Side-chain recognition between a nanobody and a ParB family partition protein

A histidine on a loop, set among phenylalanines and lysines, was the most distinctive residue of the site. Beside that loop lay a helix offering isoleucines, valines and a glutamate. The target was a ParB/RepB/Spo0J family partition protein from Lachnospiraceae, possibly a single domain of it, and the binder was a nanobody. All structures and outcomes here were computed predictions, and none was measured in a laboratory.

Target sequence: MINENLMCPSAHNEPGTGSVLVKLEELHSFKEHPFKVERNQELFELRRSIEQEGILVPLLVRKNPYGDGYEIIAGHRRKEAALWAGLENAPVMIRELNNEQAIIAMVDSVRP

Starting nanobody: EVQLVESGGGLVQAGGSLRLSCVASGITISDYMMAWYRQPPGNERDWVATIINEMTAYADSVKGRFTVSRDNAKNTLYLQMNSLEPEDTATYYCWDMDNNIWGQGTLVTVSS

Predicted complex (target, then binder):
Amino acid sequence: MINENLMCPSAHNEPGTGSVLVKLEELHSFKEHPFKVERNQELFELRRSIEQEGILVPLLVRKNPYGDGYEIIAGHRRKEAALWAGLENAPVMIRELNNEQAIIAMVDSVRP
Amino acid sequence: EVQLVESGGGLVQAGGSLRLSCVASGITISDYMMAWYRQPPGNERDWVATIINEMTAYADSVKGRFTVSRDNAKNTLYLQMNSLEPEDTATYYCWDMDNNIWGQGTLVTVSS
Repeated sequence: MINENLMCPSAHNEPGTGSVLVKLEELHSFKEHPFKVERNQELFELRRSIEQEGILVPLLVRKNPYGDGYEIIAGHRRKEAALWAGLENAPVMIRELNNEQAIIAMVDSVRP
Repeated sequence: EVQLVESGGGLVQAGGSLRLSCVASGITISDYMMAWYRQPPGNERDWVATIINEMTAYADSVKGRFTVSRDNAKNTLYLQMNSLEPEDTATYYCWDMDNNIWGQGTLVTVSS
């Protein structure tokens, strides 16, 4: 017998567990290294996916240690694609990370 | 064309020191998140160290023994390896994390 709650559609239609929606204008690039995201064909394809399905994997952010809003630790491409697609909000996971922990999280997110 | 070329590997006795270099062309390394990885024989590539601007982070296994740095005038990334141990034996790779560009690697062998 399979539990119908384990098959519920909301799992694929909602932001990740423990995520919140944040305005894109509140999401800042990492201050010490603003990641450059080019609006190339690869990003256009991500934009199309976001237009159809939304952002399925929340961005990883920390509270901005230098001002208001949040600093992006992982998901700079998703933020740019969402902006290009005309969204106002994105799902994020907020973690308490110091600078070294933020770098380690970035390394984990961009593993080849 | 962007290229990363590692050098400085070789055979060294345990307890010794070695400095690896990664010379970049086609990019200015100070603009990017640069990393060292290593691949021990028969194993996957492991993260060693990352440098962003003035900030650094290290894998636990190398903290206190290895230092990542760069010389922006020479467009060169360095890895100073001290107190080398046989388990440090690996091919060491320089990686531009922003552009996903790898060097071809330099072999370090630490003998007992």

Residues were numbered sequentially along each chain, without an antibody numbering scheme. In the starting model, the nanobody's Asp31, Met33, Ile52 and Asp98 gathered around the target's His33. Its Trp47, Thr50 and Ala57 covered the helix near the target's Ile103, Ile104 and Val107. Every swap was made in the nanobody, and each variant was built on and compared with the reference, the best design up to that point. Swaps were carried forward only when a variant improved on it.

1. The Y32N+M55S+M97T variant showed essentially unchanged predicted binding. In CDR2, Met55 had rested against the target's Phe30, Glu32, Asn99 and Ile103. Serine gave up that surface for a hydrogen bond to Glu32, while the nanobody's Asn53 lost its own bond to that residue. In CDR3, Thr97 met the target's Val110 instead of Val107, which the nanobody's Met33 took over. Position 32 stayed marginal, and the gains and losses appeared to cancel.

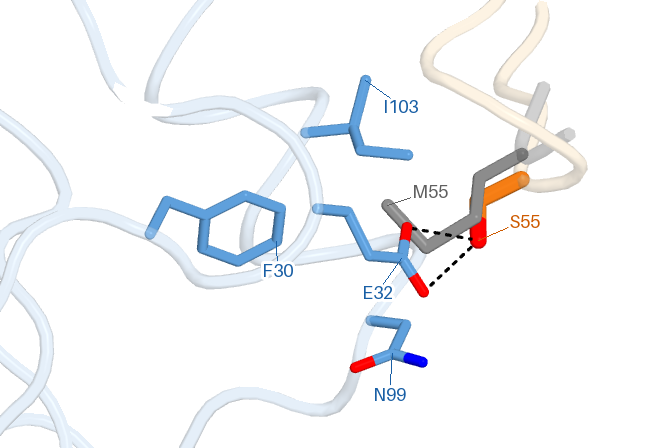
M55S near the target's Phe30, Glu32, Asn99 and Ile103, with the old side chain gray, the new one orange and target residues blue. Here and below, any dashes link polar atoms that lie close in one sampled model; some don't hold up in repeat predictions, and the text doesn't count them.

2. D31H+Y32Q+M33N lowered the predicted affinity. Among these CDR1 swaps, position 31 kept its backbone hydrogen bond to the target's His33, and position 32 remained peripheral. Met33, however, had lain against the target's His33 and Phe35, which the shorter, polar asparagine only grazed. Lost cover over these rings was a plausible cause, although the swap was not isolated.

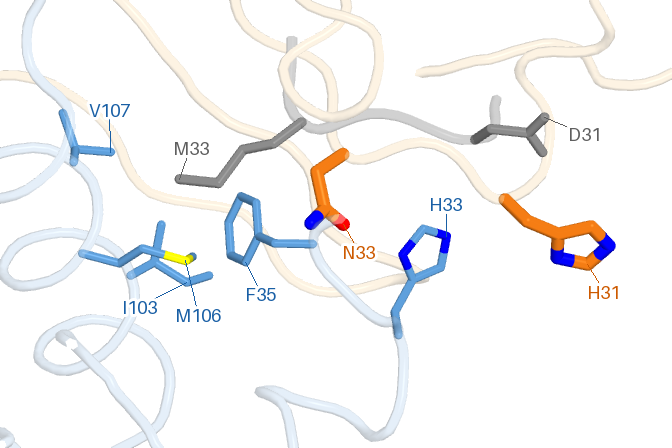
M33N and D31H beside the target's His33, Phe35 and Met106.

3. The N53Y+A57L+M97I variant was predicted to associate far less readily than the reference, and no reliable complex emerged. Previously, Asn53 had hydrogen-bonded to the target's Glu32, Ala57 had touched its Ile103, and Met97 its Val107. An alanine already in contact may leave little room for leucine, but without a dependable structure, crowding remained an inference.

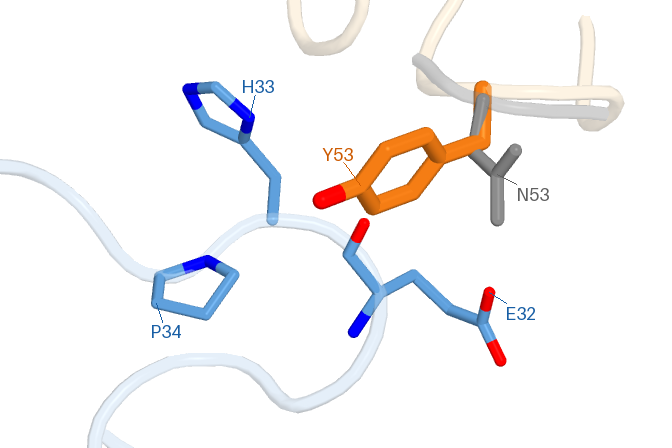
N53Y near the target's Glu32, His33 and Pro34, with the variant laid onto the earlier design's pose.

4. Following T50W+A57L+D98Y, the target was predicted to be bound far worse, again in no settled arrangement. Thr50 and Ala57 had both sat against the target's Ile103, and both became much bulkier. Tyrosine also replaced the carboxylate through which Asp98 had bonded to the target's His33. The recurrence of A57L raised suspicion of that swap without singling it out.

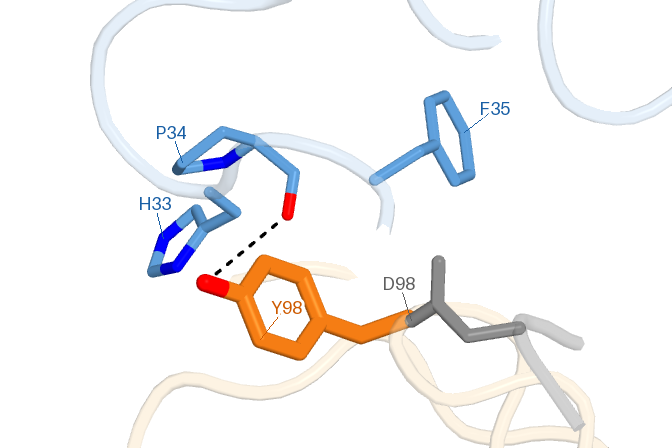
D98Y beside the target's His33, Pro34 and Phe35.

5. With D31L+I52E+T56M, modelled binding was severely compromised, and the nanobody could not be placed with confidence. Ile52 had bridged the target's His33 and Ile103, so glutamate put a charge in a largely nonpolar spot, where shedding water would be costly. Asp31 had bonded through its backbone and Thr56 had only skirted the helix, which made I52E the likeliest contributor.

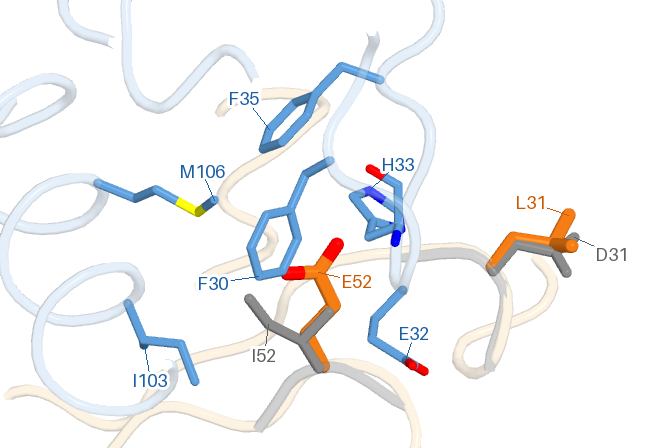
I52E and D31L near the target's Phe30, His33, Phe35 and Ile103, with the variant superimposed on the earlier pose.

6. As a result of Y32S+T56D, predicted affinity was neither appreciably gained nor lost. Ser32 brushed the target's His33 as tyrosine had, and Asp56 kept only a glancing contact with its Ile103. Nearby, CDR2 traded contacts with the target's Glu32 for contacts with Phe30 and Lys31. Both swapped positions seemed peripheral enough to accept small polar side chains.

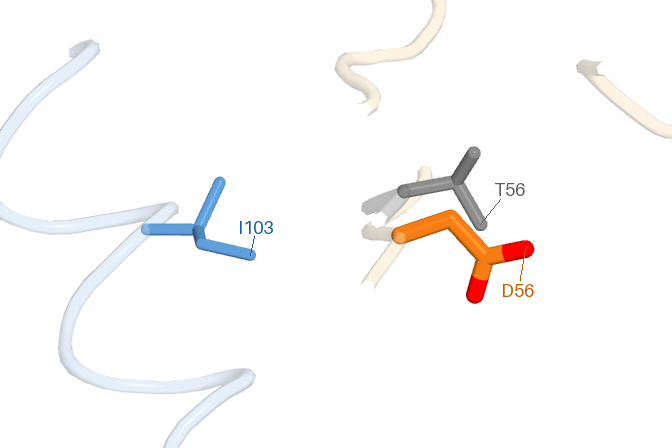
T56D next to the target's Ile103.

7. The A57M+Y58R variant showed far poorer predicted binding and gave no trustworthy structure. Tyr58 had only just reached the target's Glu100, and an arginine there might have paired with that acid, but no benefit appeared. Methionine once more lengthened the side chain at position 57, against the target's Ile103. This fitted the idea of a tight space, though the arginine could also have done harm.

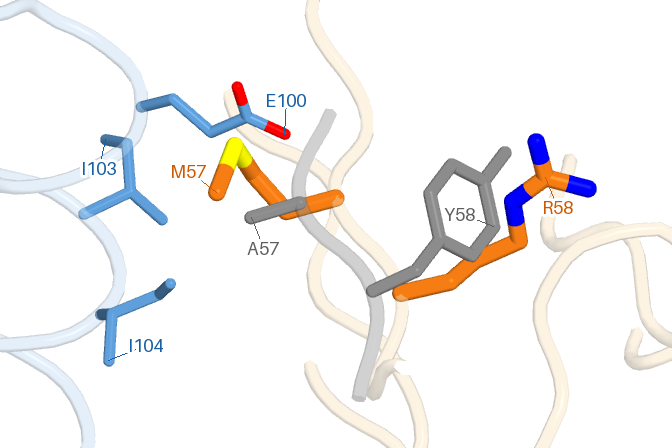
A57M and Y58R beside the target's Glu100, Ile103 and Ile104.

8. Y32H+W95M+D98W kept the predicted affinity about where it was. Trp95 had covered the target's Val110 and Pro112, whereas neither Met95 nor the nanobody's new His32 held a lasting contact. Trp98 abandoned the hydrogen bond to the target's His33 and lay against its Phe35. The new aromatic contact may have offset the losses, but the contacts did not fully explain so mild an outcome.

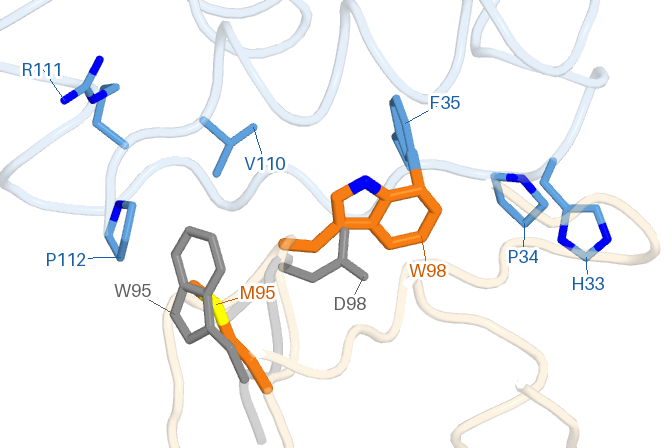
D98W and W95M with the target's His33, Phe35, Val110 and Pro112.

9. The D31P+Y32E+D98K variant was predicted to associate less readily than the reference. Proline lost the backbone hydrogen bond from position 31 to the target's His33. Lys98 still touched that histidine but no longer bonded to it, forming a backbone link to the target's Lys36 instead. The nanobody's new Glu32 did bond to His33, yet apparently could not make up for the other changes.

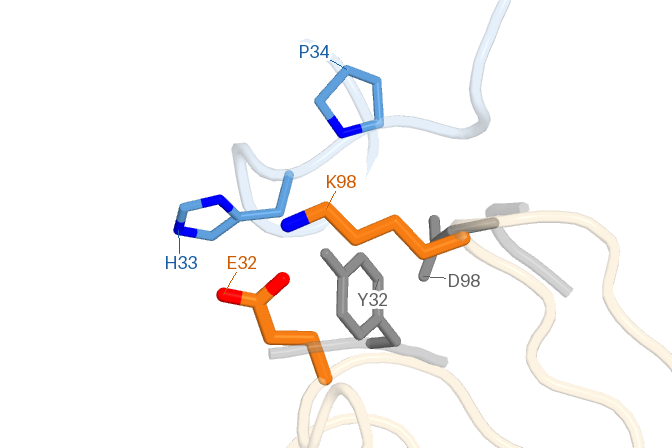
D98K and Y32E near the target's His33 and Pro34, with the old binder laid onto the new pose.

10. Following Y32F+Y58W+D98F, the target was expected to be bound worse than by the reference. The new rings at positions 32 and 58 remained at the fringe. Phe98 leaned on the target's Phe35 and Lys36 and gave up the bond to His33, while the nanobody's Met97 gained nonpolar contacts. The lost bond may have mattered, but variant 8 had lost it without a net penalty, so the explanation was incomplete.

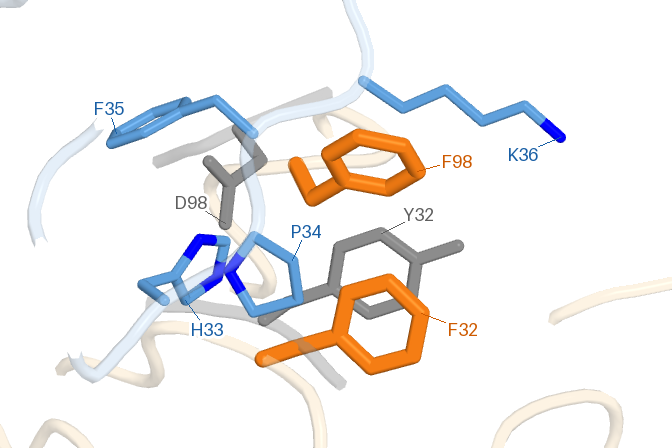
D98F and Y32F beside the target's His33, Phe35 and Lys36.

11. With I52E+M55K, predicted binding was badly compromised, and no credible docking remained. Both swaps put charges in place of hydrophobic side chains that had shared the target's Ile103. Position 55 had accepted a polar serine in variant 1, while I52E had already accompanied a collapse in variant 5. The comparison pointed toward a need for nonpolar character at position 52, without clearing the lysine.

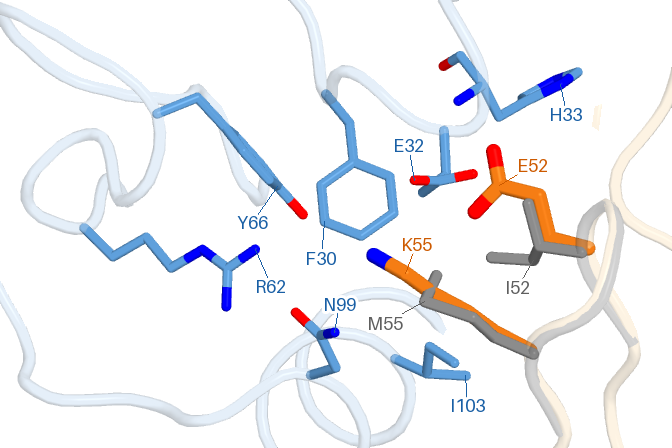
I52E and M55K near the target's Phe30, Glu32, His33 and Ile103, with the variant laid onto the earlier pose.

12. As a result of T50I+T56I+Y58R, much predicted affinity was lost, along with any well-defined complex. Thr50 had met the target's Ile103, while Thr56 and Tyr58 had lain at the edge near its Glu100. Isoleucine might seem a natural partner for Ile103, but it was larger than threonine and lacked the hydroxyl. Since Y58R had also been present in variant 7, the cause could not be assigned.

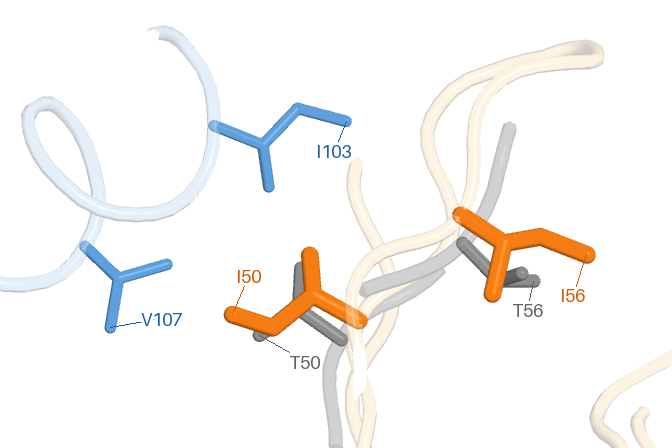
T50I and T56I beside the target's Ile103 and Val107.

13. The N53D+M55L variant showed about the same predicted binding as the reference. Asp53 left the target's Glu32 to form a salt bridge with its Lys31 and a hydrogen bond with His33. Leu55 kept the target's Asn99 and Ile103 and reached Lys31, but released Phe30 and Glu32. An acid suited this part of the loop chemically, although the pair of swaps brought no net gain.

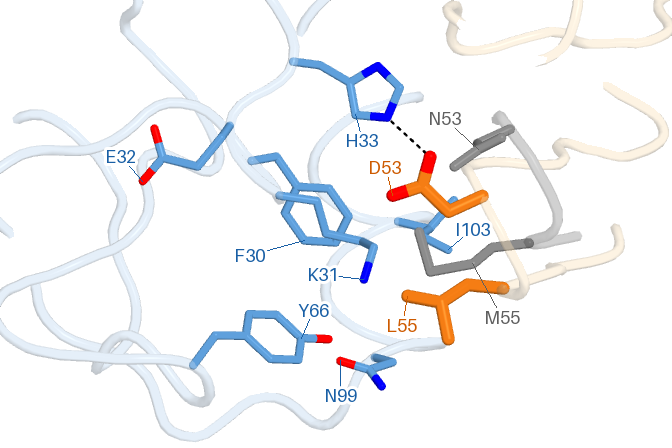
M55L and N53D with the target's Phe30, Lys31, His33 and Ile103.

14. I52Y+N53Y lowered the predicted affinity. Tyr52 touched the target's Phe30 but no longer bridged its His33 and Ile103. Tyr53 lay against His33 and bonded to it, while the nanobody's Asp98 lost its bond there and its Met33 parted from the target's Phe35. The added rings seemed to disturb the fit around the histidine.

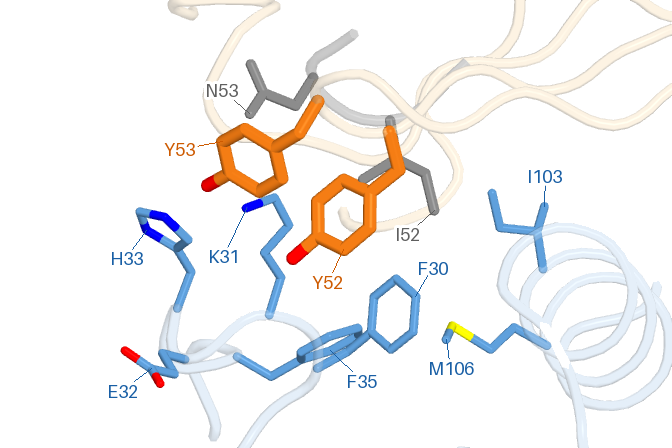
I52Y and N53Y among the target's Phe30, His33, Phe35 and Ile103.

15. The Y32H+T50F+A57N variant was predicted to associate far less readily, with no dependable binding geometry. Y32H had been tolerated in variant 8, which directed attention to the small residues facing the target's Ile103. Every enlargement tried at position 50 or 57, polar or nonpolar, had coincided with a collapse. Limited room was the simplest inference, although none had been tested alone.

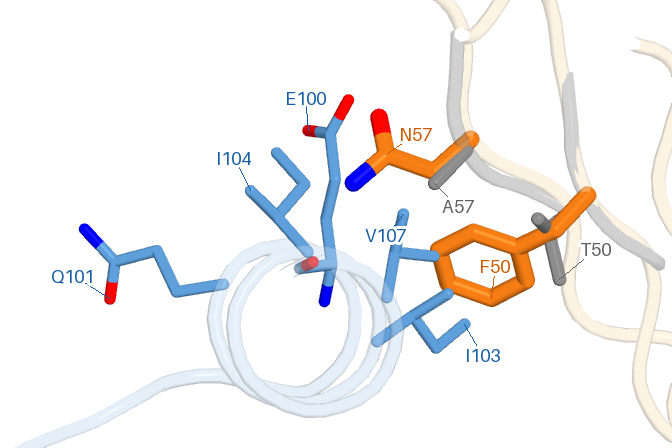
A57N and T50F near the target's Glu100, Ile103, Ile104 and Val107, with the variant superimposed on the earlier pose.

16. Following N53E+M55S+M97T, the target was predicted to be bound better, and this variant became the reference. Glu53 lay along the target's Lys31 and hydrogen-bonded to its His33, replacing the bond to Glu32. Ser55 bonded to Lys31, Thr97 moved from the target's Val107 to Val110, and the nanobody's Ile52 gained the target's Phe30 and Phe35. Variant 1 had carried M55S+M97T with Y32N to no advantage, which suggested that glutamate mattered in this setting, perhaps by reaching both the lysine and the histidine.

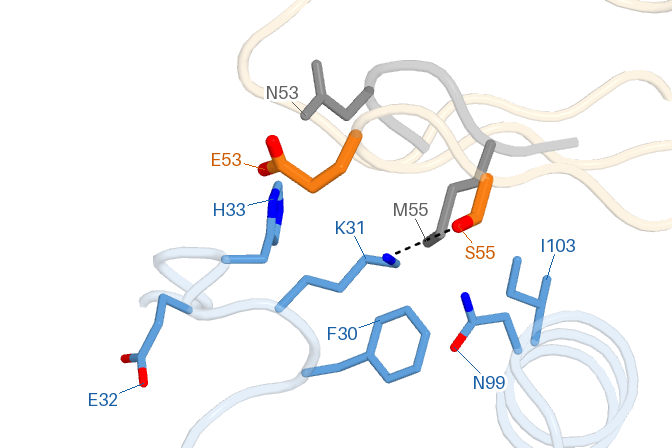
M55S and N53E beside the target's Phe30, Lys31, Glu32 and His33.

17. With Y32N+E54D added to the new reference, predicted binding improved, and both swaps were carried forward. Glu54 had made no persistent contact, but the shorter Asp54 formed a salt bridge with the target's Lys31. The neighboring Glu53 also settled against the target's His33, which Asn32 merely brushed, as tyrosine had. Better placement of the same charge was the likeliest explanation, although a contribution from Y32N could not be excluded.

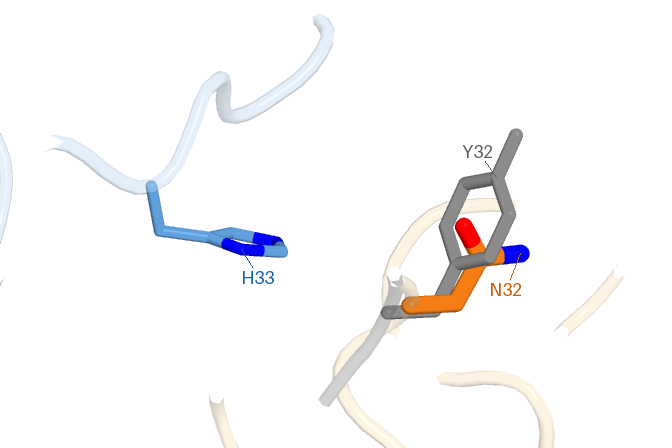
Y32N next to the target's His33.

18. As a result of T28I+S30E+E53S, predicted affinity was lost, and the reference was retained. Positions 28 and 30 in CDR1 did not engage the target before or after. Ser53 still touched the target's Lys31 but lost both the hydrogen bond and the close contact with its His33, and the nanobody's Met33 slipped off the target's Met106. This supported the inferred value of a long acidic side chain at position 53.

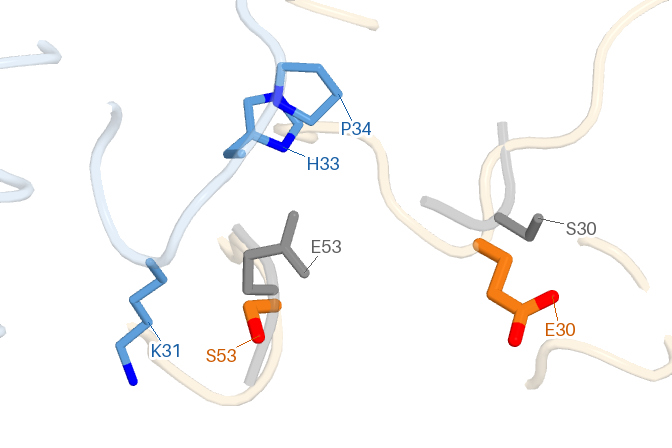
E53S and S30E near the target's Lys31, His33 and Pro34.

The best design overall was variant 17, carrying Y32N+N53E+E54D+M55S+M97T. Its interface was modelled with confidence, and it was predicted to bind far better than the starting nanobody.

Final nanobody: EVQLVESGGGLVQAGGSLRLSCVASGITISDNMMAWYRQPPGNERDWVATIIEDSTAYADSVKGRFTVSRDNAKNTLYLQMNSLEPEDTATYYCWDTDNNIWGQGTLVTVSS

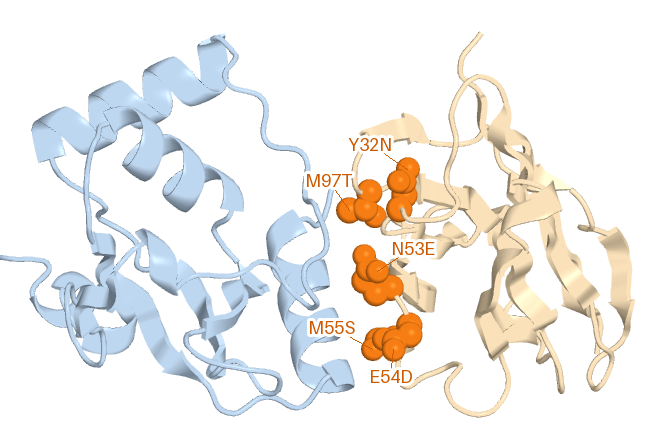
The whole final complex, with the target pale blue, the binder pale orange and the side chains that differ from the start as orange spheres.

At the target's loop, the predictions favored acidic and small polar partners for Lys31 and His33. The nanobody's Glu53 spanned both, Asp54 and Ser55 held the lysine, and Asp98 bonded to the histidine. Beside them, the predictions favored flexible or branched nonpolar side chains: the nanobody's Ile52 joined the target's Phe30, His33, Phe35 and Ile103, and its Met33 covered the target's Phe35 and Met106.

Along the helix, the predictions favored keeping the small Thr50 and Ala57 against the target's Ile103. The nanobody's Trp47 covered the target's Ile104 and Val107, and its Lys63 paired with the target's Glu100, though neither was varied. Its Tyr37, Trp95 and Trp102 surrounded the target's Pro112, with Trp95 replaceable in one combination.

Designs fared poorly with added bulk at nanobody positions 50 or 57, a charge or ring at 52, arginine at 58, or short polar replacements for Met33 or Glu53. These swaps always came with others, so each warning remained an inference. Overall, the predictions favored a compact, largely nonpolar fit over the target's Ile103, bordered by well-placed acids reaching its Lys31 and His33.